Scientist: How does a small helical binder grip a site that mixes greasy aromatic rings with positively charged arginines? The target is a peptidase M41 domain-containing protein from Amycolatopsis, possibly just one domain of it, and the binder is a 93-residue miniprotein.

Target sequence: MGRPRYDTDEALALGALAAHEAGHGVIAVVQGIEVAHCHLDTTSGHTRHRDVSADQPEISLAILLAGQEAEAYWLTRYAGYWFGSALRAAADSSEHDLCEVRRLRRHTGLSEGRIRSRTRSLVRRHWSRIDRAAHRLYTRGHLSGSAL

Starting binder: GKEEAEKAIDDFEAAYKKAFKGEEYDQAKRYLDNLRDKVKKGKMTDAELDKAIADQKKDVKDALKEVKDEDLKKAIQAALDALIDAQEKAFRS

Folding the sequences together gives this model.
Amino acid sequence: MGRPRYDTDEALALGALAAHEAGHGVIAVVQGIEVAHCHLDTTSGHTRHRDVSADQPEISLAILLAGQEAEAYWLTRYAGYWFGSALRAAADSSEHDLCEVRRLRRHTGLSEGRIRSRTRSLVRRHWSRIDRAAHRLYTRGHLSGSAL
Amino acid sequence: GKEEAEKAIDDFEAAYKKAFKGEEYDQAKRYLDNLRDKVKKGKMTDAELDKAIADQKKDVKDALKEVKDEDLKKAIQAALDALIDAQEKAFRS
């Protein structure tokens, strides 16, 4: 049997963060939004993509929610979480994203529940791509948008 | 003890499997397999136990919203109650 891919608490924390950023990146790309890169260091990460919050707010909401949703699905596969528990854990690490979701909802009146359901389906549909991107990001600290 | 907790996990999984298929069952099974490993190792702090029980209650409550068969809901809830009791007996200091 080979070594577990994520075999310490620190590796699991960093892997979850990588999945969060890969989720933003891949879900942006599959919705036709240009992504410059994903970046990860030991304590933080980011995904830089074209800002579409003004002209495509549904797509922007889906990208924001994709971090939490991808991280949650990753936790169910690598860290022994049940999905509801995974969403709660990922929400704790998604505070900035969820703050921006609330702000965008106030301006647009869009249904978070409907967009979250669609985002969850996209994450599951594109899971192998997100998983691969997350692992590359975890190991290299950086991933160009073209590699998503 | 350990054997009683393992039986409670098996009984809960059997009840849950009657209501849930596909990814919804597979996620629960992965969770329960992780719990089986903790039972075999024999270590869980009181804080970890409190969190596990809280998460189990919340996730099952949410899952049961999707179950229309009242007898099946009752069976899953009873299996959860037994699982909680077995975990308390096995791990609480």

Colleague: Rings generally favor nonpolar cover, while arginines want polar partners or water. Here the target presents Gly80, Tyr81 and Trp82 on a loop, with Tyr73, Thr76, Arg77, Phe83, Gly84, Ser85, Arg88 and Arg124 on helices. Every structure and binding change we discuss is a model's prediction, not an observation.

Scientist: Each step modifies the incumbent, the best design so far. The first substitution is Gln27His, in binder helix 2, where glutamine rests against the target's Thr76 and Phe83. What happens?

Colleague: The design ranks lower. Histidine keeps those neighbors and adds the target's Tyr73, but binder Glu23 stops packing against that tyrosine. The new contact may simply displace an old one.

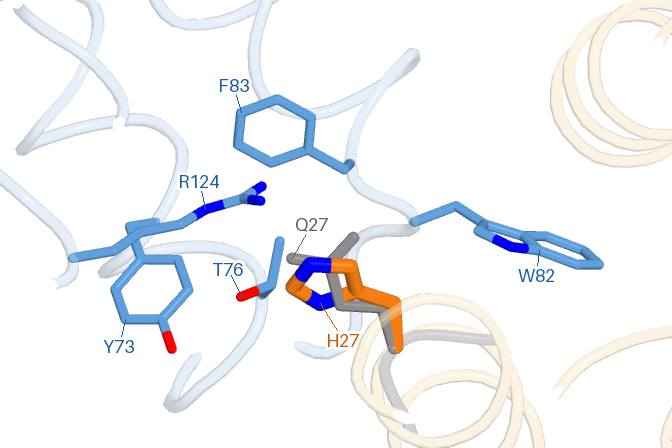
Gln27His beside target Tyr73, Thr76 and Phe83, with the old side chain gray, the new one orange and target residues blue. Each close-up shows one of several predicted models, with close polar atoms joined by dashes; some don't hold up in repeat predictions, and the text doesn't count them.

Scientist: Binder Arg30, on the same helix, hydrogen-bonds to the backbone of target Thr76 and lies against Arg77, a like charge. What about Arg30Tyr?

Colleague: Predicted binding is reduced, and the model cannot place the binder reliably. Losing the backbone hydrogen bond may outweigh any relief from repulsion.

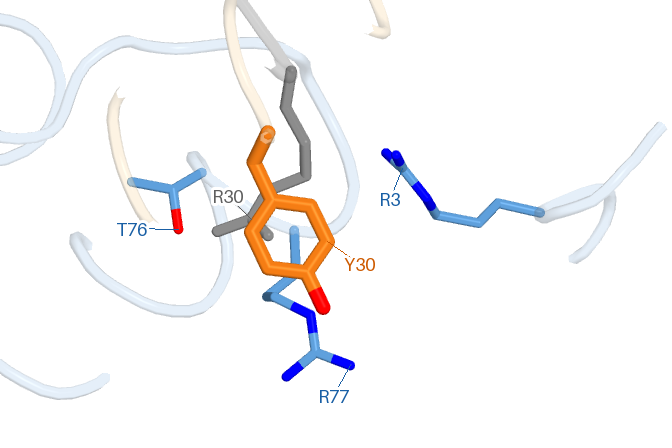
Arg30Tyr with target Thr76 and Arg77.

Scientist: Take Glu23Lys/Asp55Arg. Binder Glu23, in helix 2, packs and hydrogen-bonds with target Tyr73. Asp55, in helix 3, touches target Ser85 and forms a salt bridge with Arg88.

Colleague: That pair ranks far worse, with no dependable binding geometry. Turning acids into bases near target arginines plausibly causes repulsion, though we cannot divide the blame.

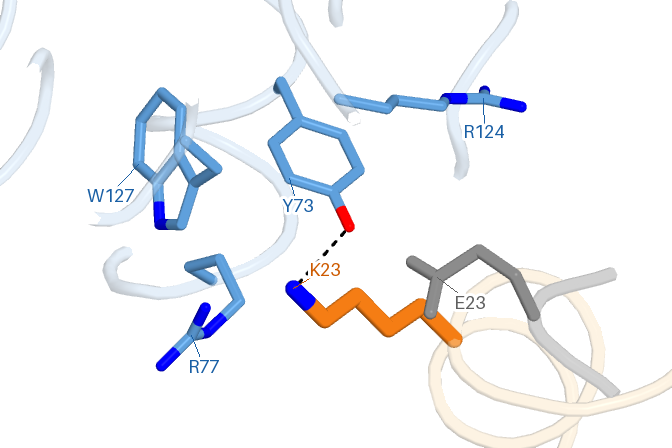
Glu23Lys with target Tyr73, Arg77 and Arg124.

Scientist: And Tyr16Phe/Lys58Gln? Tyr16, in binder helix 1, leans on target Trp82, while Lys58, in helix 3, lies against the similarly charged target Arg88.

Colleague: Predicted binding is improved, and this becomes the incumbent. Phenylalanine still meets Trp82, and glutamine meets Arg88 without the opposing positive charge. Less repulsion could help, as could shedding a hydroxyl beside the tryptophan; neither substitution is tested alone.

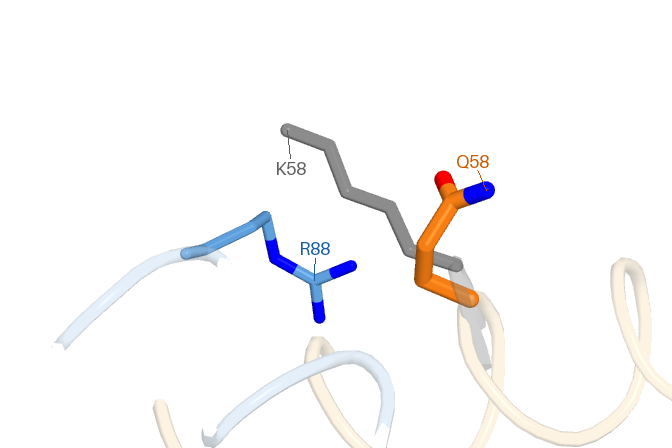
Lys58Gln beside target Arg88.

Scientist: Next is Arg30Lys/Tyr31Phe, both in binder helix 2. In this incumbent, Arg30 sits near target Arg77, and Tyr31 packs against target Trp82.

Colleague: It is much less likely to bind, by the model, and its placement is uncertain. Both substitutions look conservative, but arginine's branched hydrogen-bonding tip or tyrosine's hydroxyl may matter in ways the contacts don't reveal.

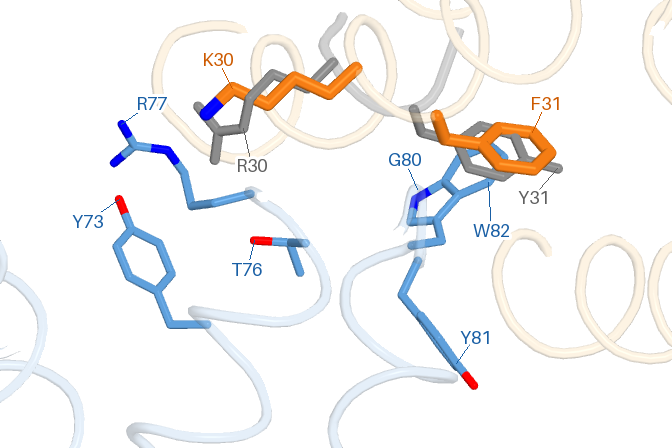
Arg30Lys/Tyr31Phe with target Thr76, Arg77, Tyr81 and Trp82.

Scientist: Binder Glu24, in helix 2, starts out salt-bridged to target Arg124 but now only grazes it. How does Glu24Lys fare?

Colleague: It ranks lower. Lysine finds no lasting partner on the target. Charges act over a distance, so even a loosely placed acid may suit Arg124 better than a base.

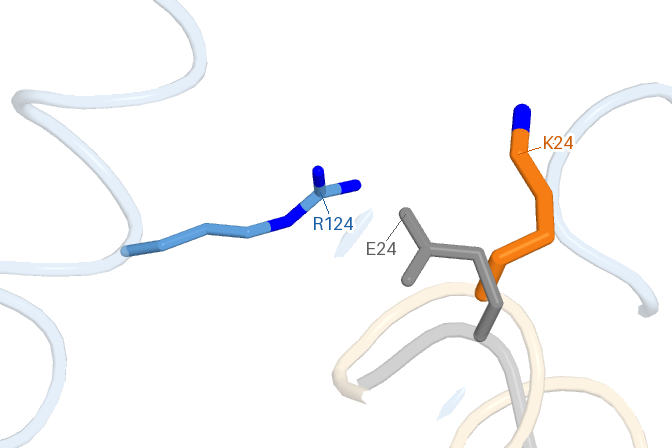
Glu24Lys near target Arg124.

Scientist: What of Val60Arg, where the valine in binder helix 3 nestles against target Trp82?

Colleague: Predicted binding is reduced. Arginine hardly reaches the tryptophan, and a new salt bridge from binder Asp62 to target Arg88 does not compensate. A compact nonpolar group probably covers the ring better.

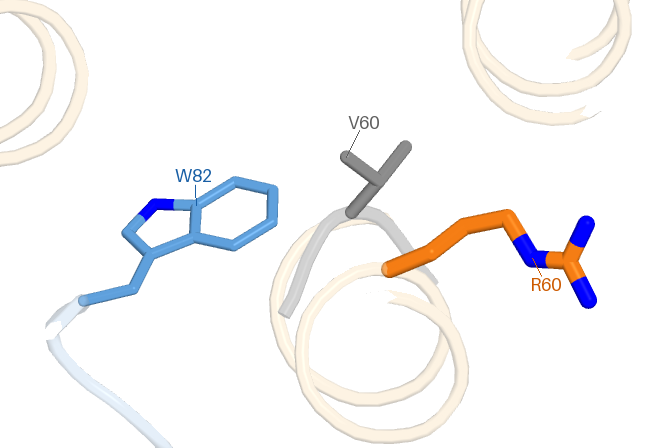
Val60Arg beside target Trp82.

Scientist: Now Gln27Ile. The binder's glutamine currently packs against target Phe83.

Colleague: This ranks higher and takes over as incumbent. Isoleucine reaches the target's Thr76, Trp82 and Phe83, and binder Asp59 gains a hydrogen bond to the backbone of target Gly84. The branched hydrocarbon seems to fill this largely nonpolar corner well.

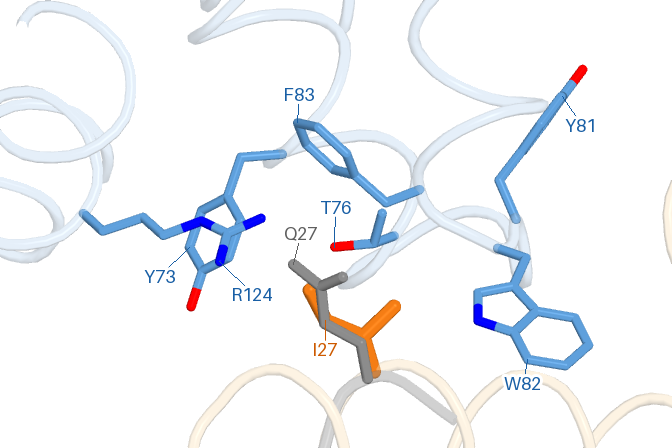
Gln27Ile with target Thr76, Trp82 and Phe83.

Scientist: Suppose that isoleucine, lying against target Thr76, Trp82 and Phe83, is replaced through Ile27Arg.

Colleague: The design ranks far lower, and the model settles on no convincing arrangement. A long, positive side chain is probably awkward among these rings, especially with target Arg124 nearby.

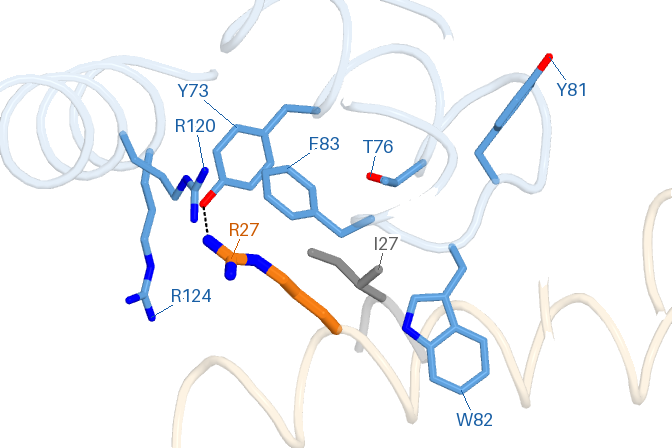
Ile27Arg with target Trp82, Phe83, Arg120 and Arg124.

Scientist: What does Tyr31Val do to the binder, given the tyrosine's contact with target Trp82?

Colleague: It ranks worse. Valine touches the target's Tyr81 as well as Trp82, but binder Asp55 loses its salt bridge to target Arg88. The smaller side chain may let the binder shift, so extra neighbors need not mean a better fit.

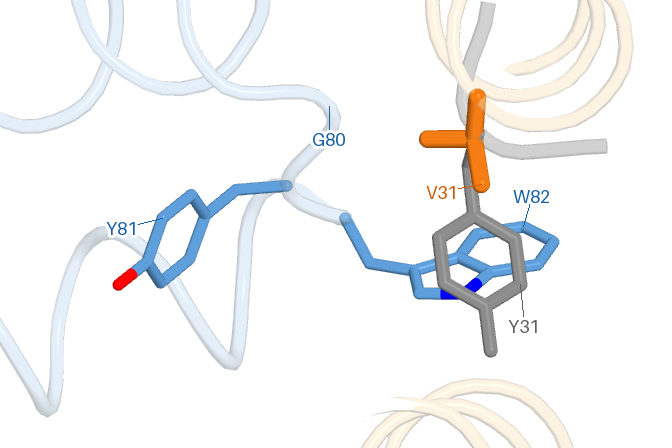
Tyr31Val with target Gly80, Tyr81 and Trp82.

Scientist: Consider Ile27His/Ala90Leu. Binder Ile27 still meets target Thr76, Trp82 and Phe83, whereas Ala90, in helix 4, has no regular contact with the target.

Colleague: Predicted binding is sharply reduced. Histidine lies against target Tyr73 and Phe83, and leucine stays off the interface. Binder Glu23 loses its hydrogen bond and packing with Tyr73, and Glu24 loses the salt bridge it has to target Arg124 in this incumbent. Those losses could matter, but so could an indirect effect of leucine on the fold.

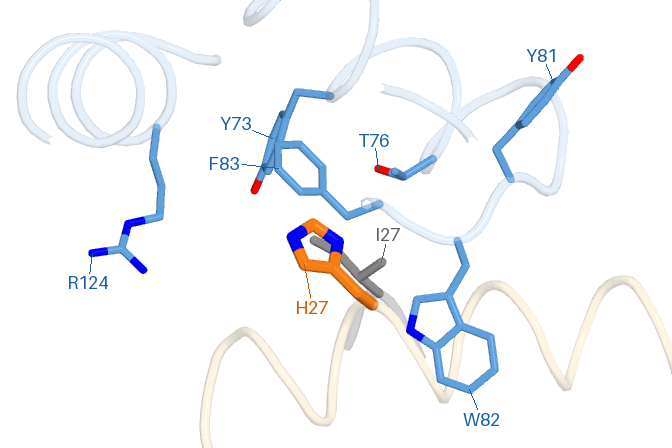
Ile27His with target Tyr73, Thr76, Trp82 and Phe83.

Scientist: And Asp62Glu, in binder helix 3? The aspartate has no stable target partner in the incumbent.

Colleague: Predicted binding is essentially unchanged, so the incumbent stays. Glutamate keeps the charge and adds reach, but it too finds no steady contact.

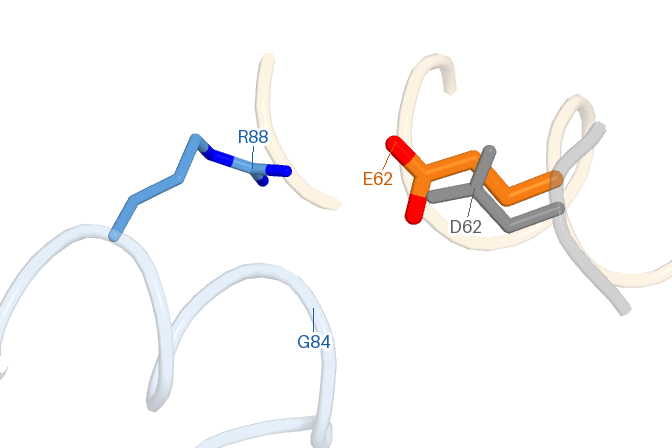
Asp62Glu near target Gly84 and Arg88.

Scientist: Then comes Ile27His/Asp62Glu, again starting with binder Ile27 against target Thr76, Trp82 and Phe83, and Asp62 unengaged.

Colleague: The combination is more likely to bind, by the model, and is the new incumbent. His27 packs against target Tyr73 and Phe83, Glu62 pairs with target Arg88, and binder Glu23 forms a salt bridge to target Arg124. Meanwhile Glu24's bridge to Arg124, Glu23's packing on Tyr73 and binder Arg30's hydrogen bond to target Thr76 disappear. Since Asp62Glu alone is neutral and histidine fares poorly in other settings, the gain may depend on this joint rearrangement of charge pairs.

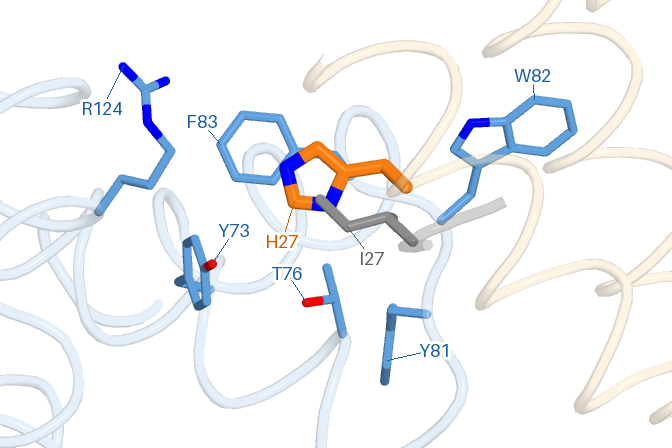
Ile27His with target Tyr73, Phe83 and Arg124.

Scientist: How about Phe12His/His27Tyr? Phe12, in binder helix 1, rests on target Trp82, and His27 on target Tyr73 and Phe83.

Colleague: It ranks much worse. Tyr27 keeps those neighbors, adds target Thr76 and Arg124, and hydrogen-bonds to the arginine. But His12 only brushes Trp82, and binder Asp59 loses its bond to the backbone of target Gly84. Poorer cover of the tryptophan may be responsible, or the bulkier tyrosine may shift the interface.

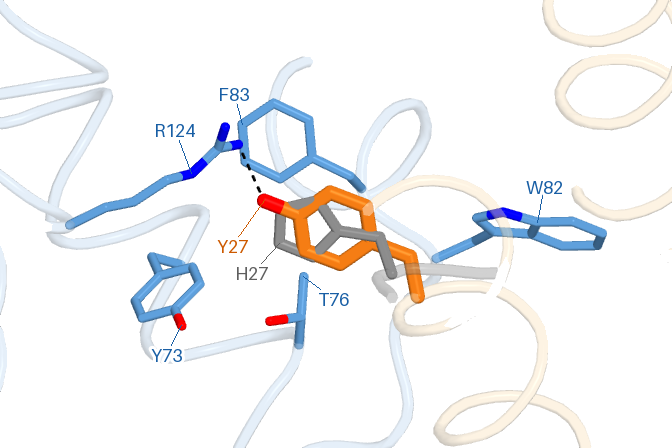
His27Tyr with target Tyr73, Thr76, Phe83 and Arg124.

Scientist: What does Tyr31Val give in this incumbent, where the binder's tyrosine still lies on target Trp82?

Colleague: Here predicted binding is greatly reduced, and no reliable complex emerges. Valine has now ranked below tyrosine in both backgrounds, suggesting that it cannot replace the large ring's fit against the loop.

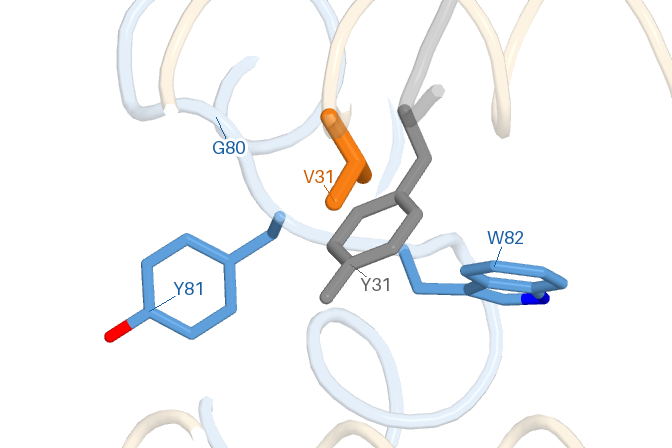
Tyr31Val beside target Gly80, Tyr81 and Trp82.

Scientist: Take Tyr31Phe/Glu62Met, which alters the binder's ring against target Trp82 and its acid paired with target Arg88.

Colleague: The result ranks far lower, with the binder's position unresolved. Methionine cannot form the salt bridge. Phenylalanine at 31 has also appeared in another poorly ranked pair, which hints that the hydroxyl matters, although that substitution is never isolated.

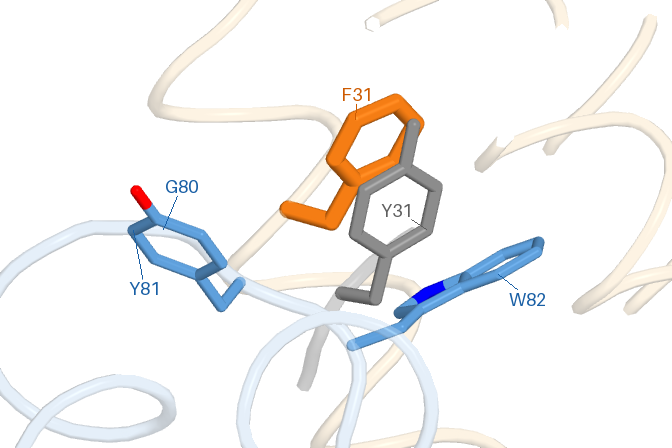
Tyr31Phe with target Gly80, Tyr81 and Trp82.

Scientist: And Glu23Asp/Val60Gln? Binder Glu23 now packs and forms a salt bridge with target Arg124, while Val60 touches target Trp82.

Colleague: By the model, this is far less likely to bind, and there is no trustworthy pose to inspect. Aspartate may be too short for the arginine, and glutamine too polar for the tryptophan. Either could account for it.

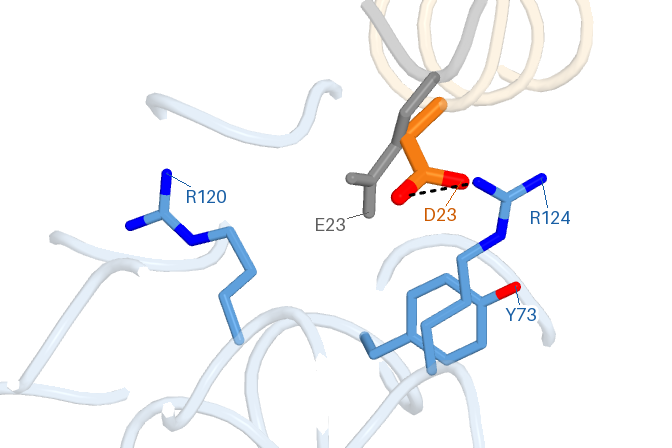
Glu23Asp with target Tyr73, Arg120 and Arg124.

Scientist: What happens with Phe16Leu, where the binder's phenylalanine packs against target Trp82?

Colleague: It ranks far worse. Leucine still touches Trp82, and binder His27 gains contact with target Thr76, but binder Arg30 and Asp55 lose their packing on target Arg77 and Ser85, respectively. A flat aromatic ring may seat the binder in a way that hydrophobicity alone cannot.

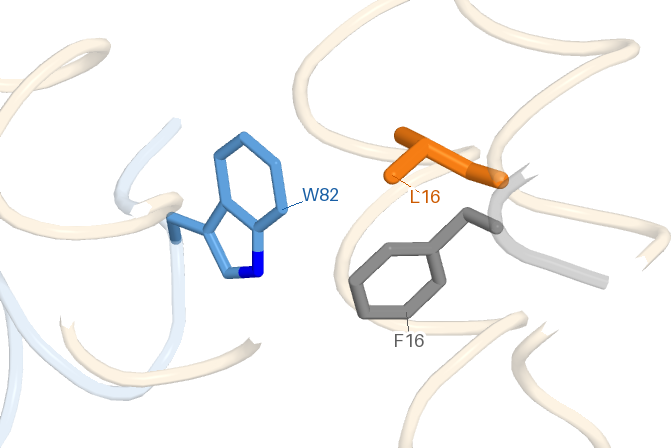
Phe16Leu beside target Trp82.

Scientist: Which design comes out best overall?

Colleague: The incumbent from the Ile27His/Asp62Glu step. Relative to the start it carries Tyr16Phe/Gln27His/Lys58Gln/Asp62Glu. It ranks far higher, and the model is confident in its interface.

Final binder: GKEEAEKAIDDFEAAFKKAFKGEEYDHAKRYLDNLRDKVKKGKMTDAELDKAIADQKQDVKEALKEVKDEDLKKAIQAALDALIDAQEKAFRS

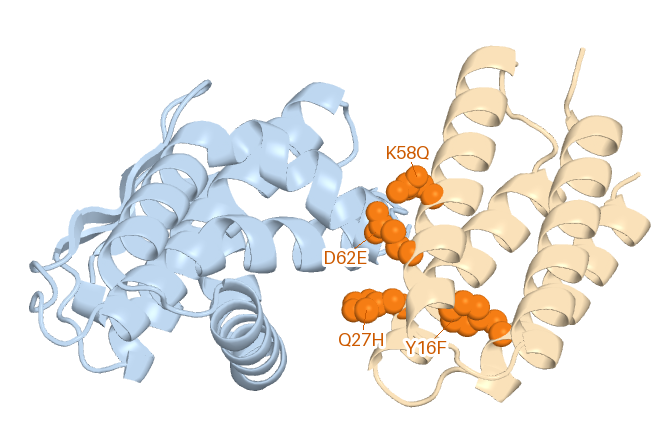
The whole final complex, with the target pale blue, the binder pale orange and side chains that differ from the start as orange spheres.

Scientist: So what does this target want from a binder?

Colleague: The predictions favor enclosing target Trp82 with binder Phe12, Phe16, Ala28, Tyr31 and Val60. The clearest preferences are aromatic rings over aliphatic groups at 16 and 31, and compact valine over arginine at 60. Binder Asp59, never varied, also touches Trp82 while hydrogen-bonding to target Gly84 and Ser85 and pairing with Arg88.

Around that center, they favor acids that reach the target's arginines: binder Glu23 for Arg124, and Glu62 for Arg88, with neutral Gln58 alongside. Binder position 27 suits a moderately sized, uncharged side chain against target Phe83, either isoleucine or, together with Glu62, histidine.

They disfavor new positive charges near the target's arginines and smaller or more polar cover for Trp82. Binder Arg30 is still worth keeping despite its like-charged neighbor, target Arg77, since neither design that replaces it ranks as well. Throughout, a substitution needs judging in its setting, because an added contact can come with losses elsewhere on the interface.